A cysteine, preceded in its loop by a serine and a threonine, marks the binding site on the probable chemoreceptor glutamine deamidase CheD from Paenibacillaceae.

Target sequence: MNKVVGLGEWKSSNNKIDTIMTFALSTCVAVTAYCPIKRAAGLVHIVLPEPLLSRDEQKRPGHFATTGVPLLIQMMVEKYGCRKADLIIQLFGGAEPKRRDYYRIGSRNLEQIQSMLTRLQVRAVKSEVGGQVSRTLHMSVETGEVTLSTLPLSS

Starting minibinder, 88 residues: SQEEKIAQLKRELRELRRRIRRAEAELDDDPEKLENIRRKLENVRRRINALPGSASSEFQLLIPLFGEVNEAFNAYVAFVKWLRRQRQ

Predicted complex (target, then binder):
């Protein structure tokens, strides 16, 4: 079954017929986790590096890199019994639109995600990040493979 | 005033966010409704770009709100296009 992950959402599965999907990433970053031993997959759709207020953290934990990255790892460990050392982590998104990214949202998302991964002692093994592209991805729960489609960002 | 313009833009973005969330929840892919949202987002972008280069805290909060709403819309449009292809 197709599990669609919207902005600030997260989903996971250990059912081999499932696909986890997210659409049209620009400055947002998808963080995927796959555990081959448990055959379990997860995805979180990060929108901003950190909340502006602490209550935003509580309401939308998948929305921010500072809460969403730990959330993804914790979900894989607690729900499926994965070990952190067995997780294959990948990053997708974090584009830099040419105009009007006054906040460098894409690069700031990537920086914060890397910082959180470092604190959690996990590493991304593959990254498809940056640039001037919109990314749509489909992750197979059976294999952990991510199929990527890209389109140019309009200006 | 510039403060009034920023407040109006924030209200419009919040309304567009609500419309997008409702469309997602109802799987409403009416092309006319989606085109209306696209036009309003583009209008908001132009009005933000036309504001003086202000460093006010209110203006700085407007940028990430626009980014969030614009990203949500583009993701939904891409999802709807994918969904239509699956139904063919």
């Amino acid at each position: 079954m197709n599990k669609v992950v919207g902005l600030g959402e997260w989903k996971s599965s250990n059912n081999k017929i499932d696909t986890i999907m997210t659409f049209a990433l620009s400055t947002c970053v998808a963080v995927t986790a796959y555990c081959p031993i448990k055959r379990a997959a997860g995805l979180v759709h990060i929108v901003l590096p950190e909340p502006l207020l602490s209550r935003d953290e509580q309401k939308r934990p998948g929305h921010f890199a500072t809460t969403g990255v730990p959330l993804l790892i914790q979900m894989m460990v607690e729900k499926y019994g994965c070990r952190k050392a067995d997780l294959i982590i990948q990053l997708f998104g974090g584009a830099e639109p040419k105009r009007r990214d006054y906040y460098r949202i894409g690069s700031r998302n990537l920086e914060q995600i890397q910082s959180m991964l470092t604190r959690l002692q996990v590493r991304a093994v593959k990254s498809e990040v940056g640039g001037q592209v919109s990314r749509t991805l489909h992750m197979s729960v059976e294999t952990g493979e991510v199929t990527l489609s890209t389109l140019p960002l309009s200006s | 005033s510039q403060e009034e313009k920023i407040a109006q833009l924030k209200r419009e973005l919040r309304e567009l966010r609500r419309r997008i969330r409702r469309a997602e929840a109802e799987l409403d892919d009416d092309p006319e409704k989606l085109e209306n949202i696209r036009r309003k987002l583009e209008n908001v972008r132009r009005r933000i770009n036309a504001l003086p280069g202000s460093a006010s805290s209110e203006f700085q909060l407007l940028i990430p709100l626009f980014g969030e709403v614009n990203e949500a819309f583009n993701a939904y449009v891409a999802f709807v296009k994918w969904l239509r292809r699956q139904r063919q």

The binder meets the target mainly through its third helix. All structures and outcomes here are computed rather than measured, with each mutation's effect inferred from how a structure predictor scores the interface.

Trial 1 changes A to E at position 72 and is predicted to destabilize the complex severely. The binder's A72 rests against target L7, and with glutamate the binder can no longer be placed reliably. A longer, charged side chain probably fits poorly against this leucine.

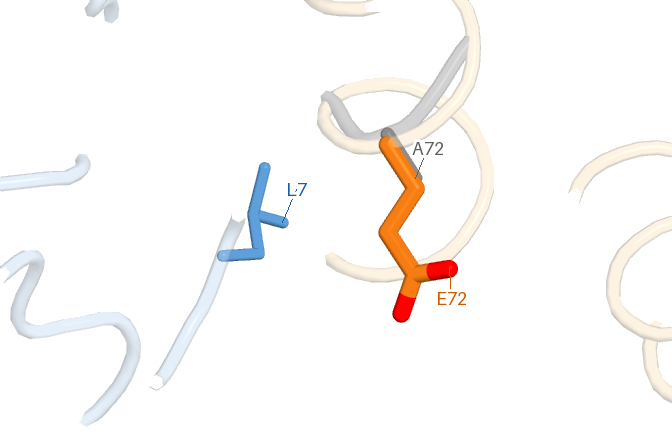
A to E at position 72 beside target L7, with the old side chain gray, the new one orange and target residues blue. These views use one predicted model apiece and draw its polar contacts as dashes; the text follows the consensus of the predictions, so the two can differ.

Trial 2 pairs E to S at position 68 with E to N at position 71, and predicted affinity decreases sharply. Binder E68 forms a salt bridge with target R60 and lies against V47 and H63, while binder E71 hydrogen-bonds to the backbone of target S26, T27 and C28. The shorter, neutral replacements leave the binding mode uncertain. Lost reach and charge are plausible causes, but neither mutation can be blamed alone.

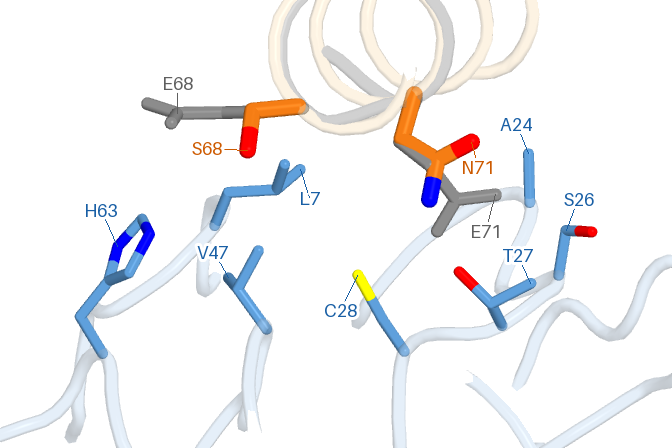
E to S at position 68 and E to N at position 71, with target S26, T27, C28, V47 and H63.

Trial 3, G to V at position 67, is far superior by the score. Glycine makes no lasting contact, whereas valine meets target I105, and binder P64 gains contacts with target L48 and L52. Valine probably fills a hydrophobic gap, and replacing flexible glycine may also steady the helix. This variant becomes the working design.

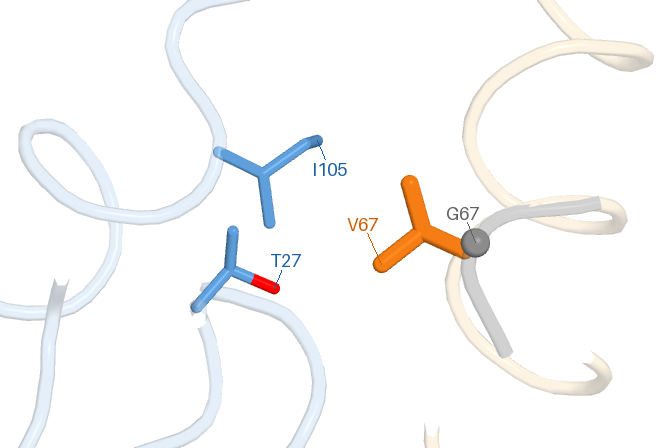
G to V at position 67, with target T27 and I105.

In trial 4, F to I at position 79 is predicted to be very harmful. Binder F79 sits against target V4 and F23, and the isoleucine variant has no convincing placement. Being hydrophobic seems insufficient here without the ring's reach and flat face.

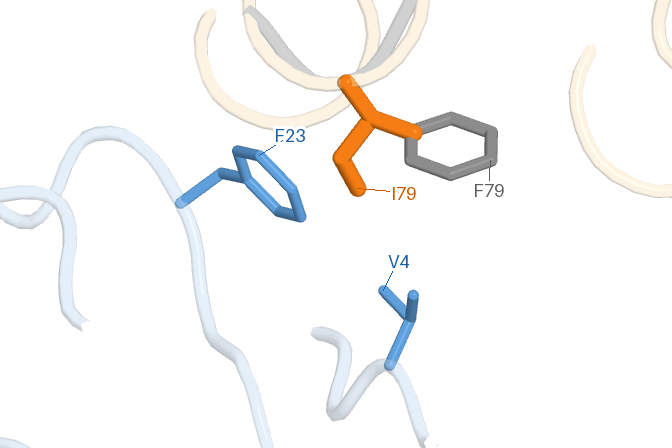
F to I at position 79, with target V4 and F23.

Trial 5 combines A to I at position 72 with F to V at position 79 and is far inferior by the score. The original residues touch target L7, V4 and F23, but the variant's contacts are uncertain. Losing the ring could be enough, as trial 4 suggests, so the effect of isoleucine at 72 remains unknown.

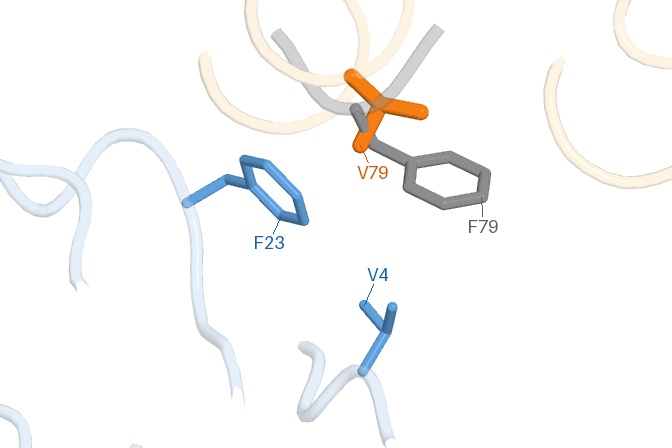
F to V at position 79, with target V4 and F23.

With E to F at position 71 in trial 6, predicted affinity decreases steeply. In the working design, E71 hydrogen-bonds to both the backbone and the side chains of target S26 and T27, and touches C28. Phenylalanine cannot make those bonds, which likely explains why no dependable arrangement emerges.

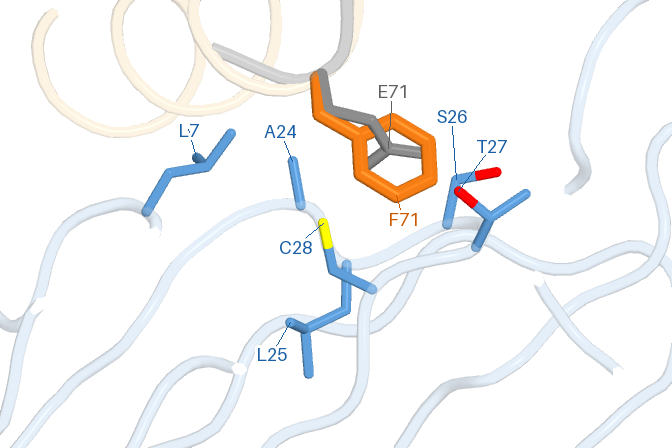
E to F at position 71, with target L7 and A24 through C28.

Trial 7 makes R to K at position 17 and is predicted to be harmless, though no improvement. Either side chain puts a positive charge on the binder's first helix near target R60, so any repulsion presumably persists. The working design keeps arginine.

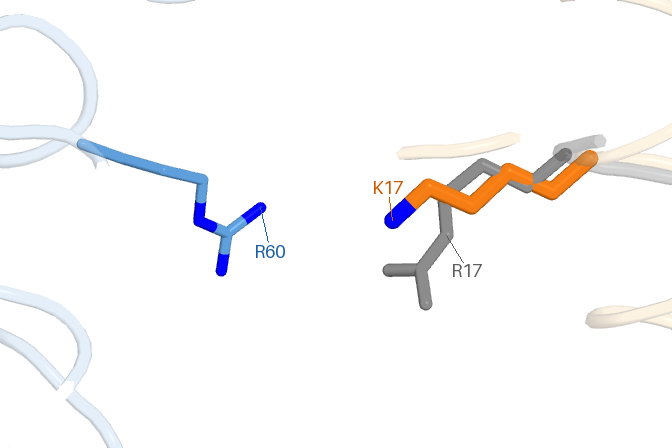
R to K at position 17, with target R60.

Trial 8 joins R to K at position 17 with L to F at position 61, leaving predicted affinity about the same. Lysine again lies near target R60. Binder L61 touches target L52, and phenylalanine extends that contact to L53 without evident benefit. Neither mutation is kept.

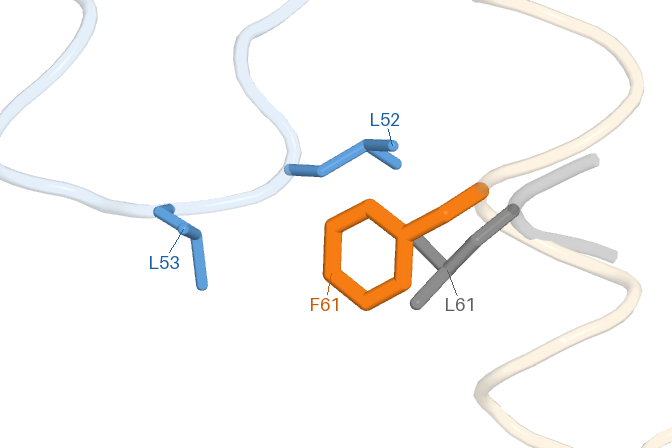
L to F at position 61, with target L52 and L53.

Trial 9 brings G to P at position 53 and S to L at position 57, which together are predicted to stabilize the complex. Neither position contacts the target consistently before or after, although binder R17 is no longer close to target R60. Direct contacts do not explain the gain. Proline may stiffen the binder's loop and leucine may favor the third helix, but their effects cannot be separated. Both enter the working design.

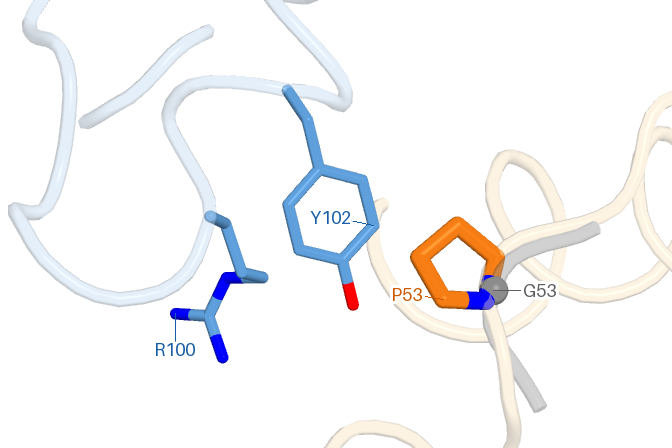
G to P at position 53, with target R100 and Y102.

Trial 10, A to N at position 78, is predicted to destabilize the complex strongly. The methyl group of binder A78 lies against target F23, while asparagine leaves the binder without a clear placement. A larger, polar group probably suits this close, nonpolar contact badly.

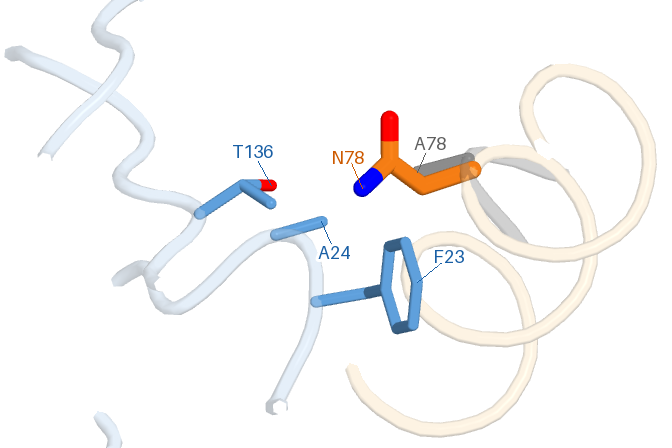
A to N at position 78, with target F23, A24 and T136.

Trial 11 couples E to D at position 42 with L to F at position 61 and is about level by the score. Binder E42 only grazes target S155, so little is lost when aspartate makes no regular contact. Phenylalanine again spans target L52 and L53 to no clear advantage, and the working design stands.

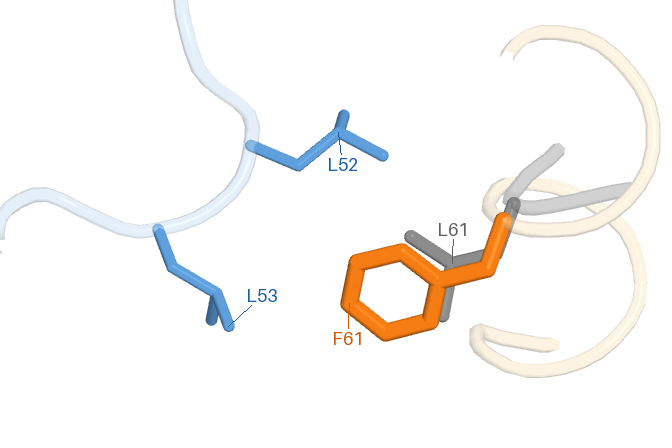
L to F at position 61, with target L52 and L53.

In trial 12, A to Y at position 78 is predicted to be highly harmful. Alanine's contact with target F23 gives way to an uncertain complex, even though aromatic rings can pair well. Since asparagine also fares badly, limited room is the simplest inference.

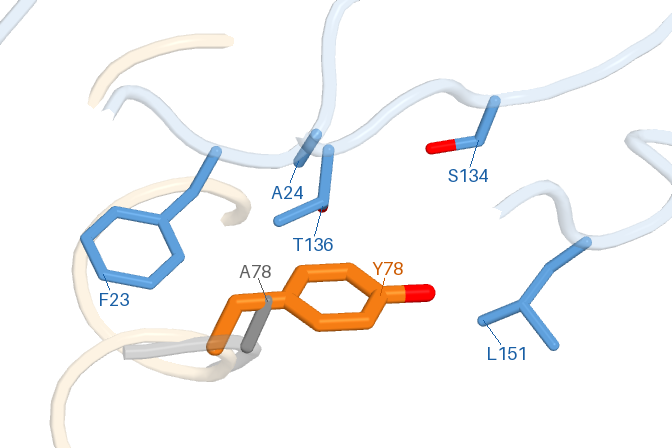
A to Y at position 78, with target F23, A24, S134, T136 and L151.

Trial 13 changes P to Y at position 64, and predicted affinity increases. Where proline touches target L48, tyrosine lies against L48, P49, L52 and I105 and hydrogen-bonds to the backbone of E50. Its ring appears to fill a hydrophobic hollow while its hydroxyl finds a polar partner. Elsewhere, binder R45, P53 and Q60 gain contacts with target R99, Y103 and L52 respectively, and binder A75 loses touch with target F23. The mutation is carried forward.

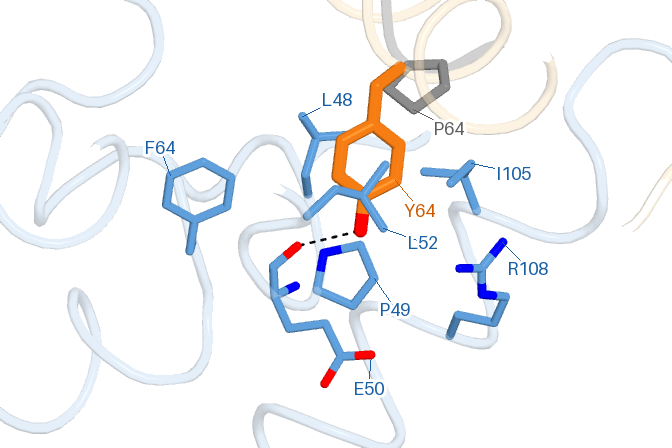
P to Y at position 64, with target L48, P49, E50, L52 and I105.

Trial 14, R to S at position 45, is predicted to be roughly neutral. Binder R45 lies against target R99 and D101, forming a salt bridge with the latter. Serine merely brushes R99, and binder P53 loses its contact with target Y103. Relief from the like charge of R99 may offset these losses. Arginine stays.

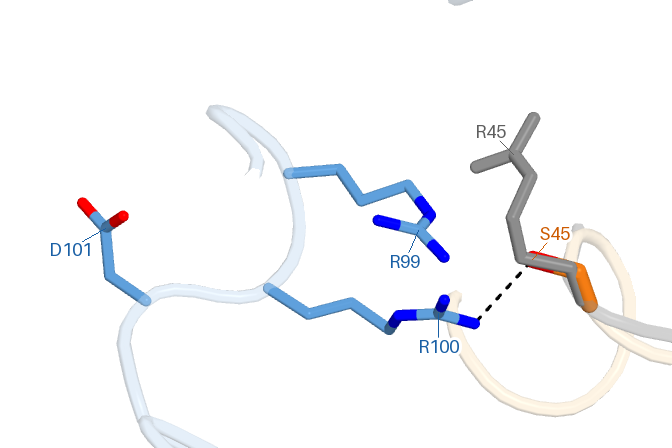
R to S at position 45, with target R99, R100 and D101.

Trial 15 makes I to L at position 63, and predicted affinity hardly moves. Both side chains rest on target Y103, which seems to accept either shape. Binder A75 regains contact with target F23 without apparent gain, and the mutation is not adopted.

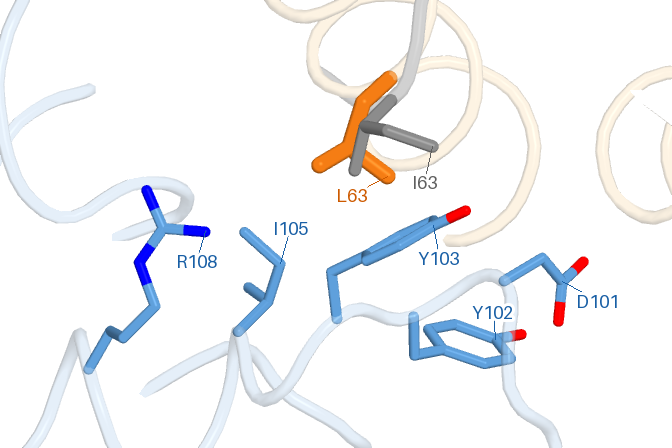
I to L at position 63, with target Y102, Y103 and I105.

The best design overall comes from trial 13 and is far superior to the start by the score, with a confidently modelled interface. It carries G to P at position 53, S to L at position 57, P to Y at position 64 and G to V at position 67.

Final sequence: SQEEKIAQLKRELRELRRRIRRAEAELDDDPEKLENIRRKLENVRRRINALPPSASLEFQLLIYLFVEVNEAFNAYVAFVKWLRRQRQ

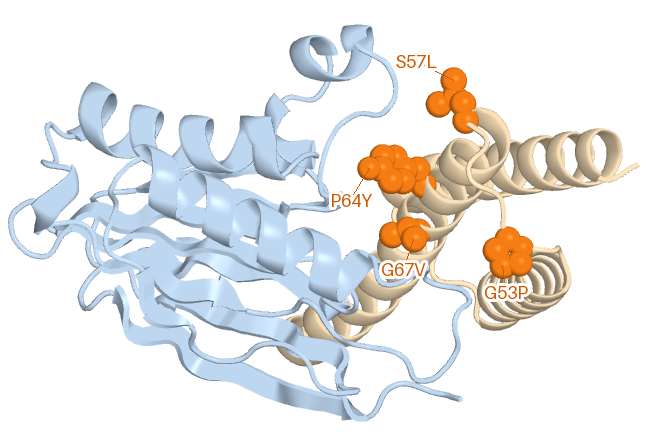
The whole final complex, with the target pale blue, the binder pale orange and side chains that differ from the start as orange spheres.

The predictions favor a binder whose third helix offers a polar anchor between two hydrophobic patches. The anchor is glutamate at 71, hydrogen-bonded to target S26 and T27. Nearby glutamate at 68 pairs with target R60, though its own contribution is not isolated. On one side, valine at 67 and tyrosine at 64 cover the surface around target L48 and I105. On the other, target F23 is best met by a small alanine at 78 and an aromatic phenylalanine at 79, alongside the binder's untested W82. Proline at 53 and leucine at 57 are predicted to be helpful as a pair.

The substitutions tried at binder positions 17, 42, 45, 61 and 63 make little difference, even when they add a contact. The predictions argue against glutamate at 72, larger side chains at 78, smaller aliphatic ones at 79 and giving up the carboxylate at 71.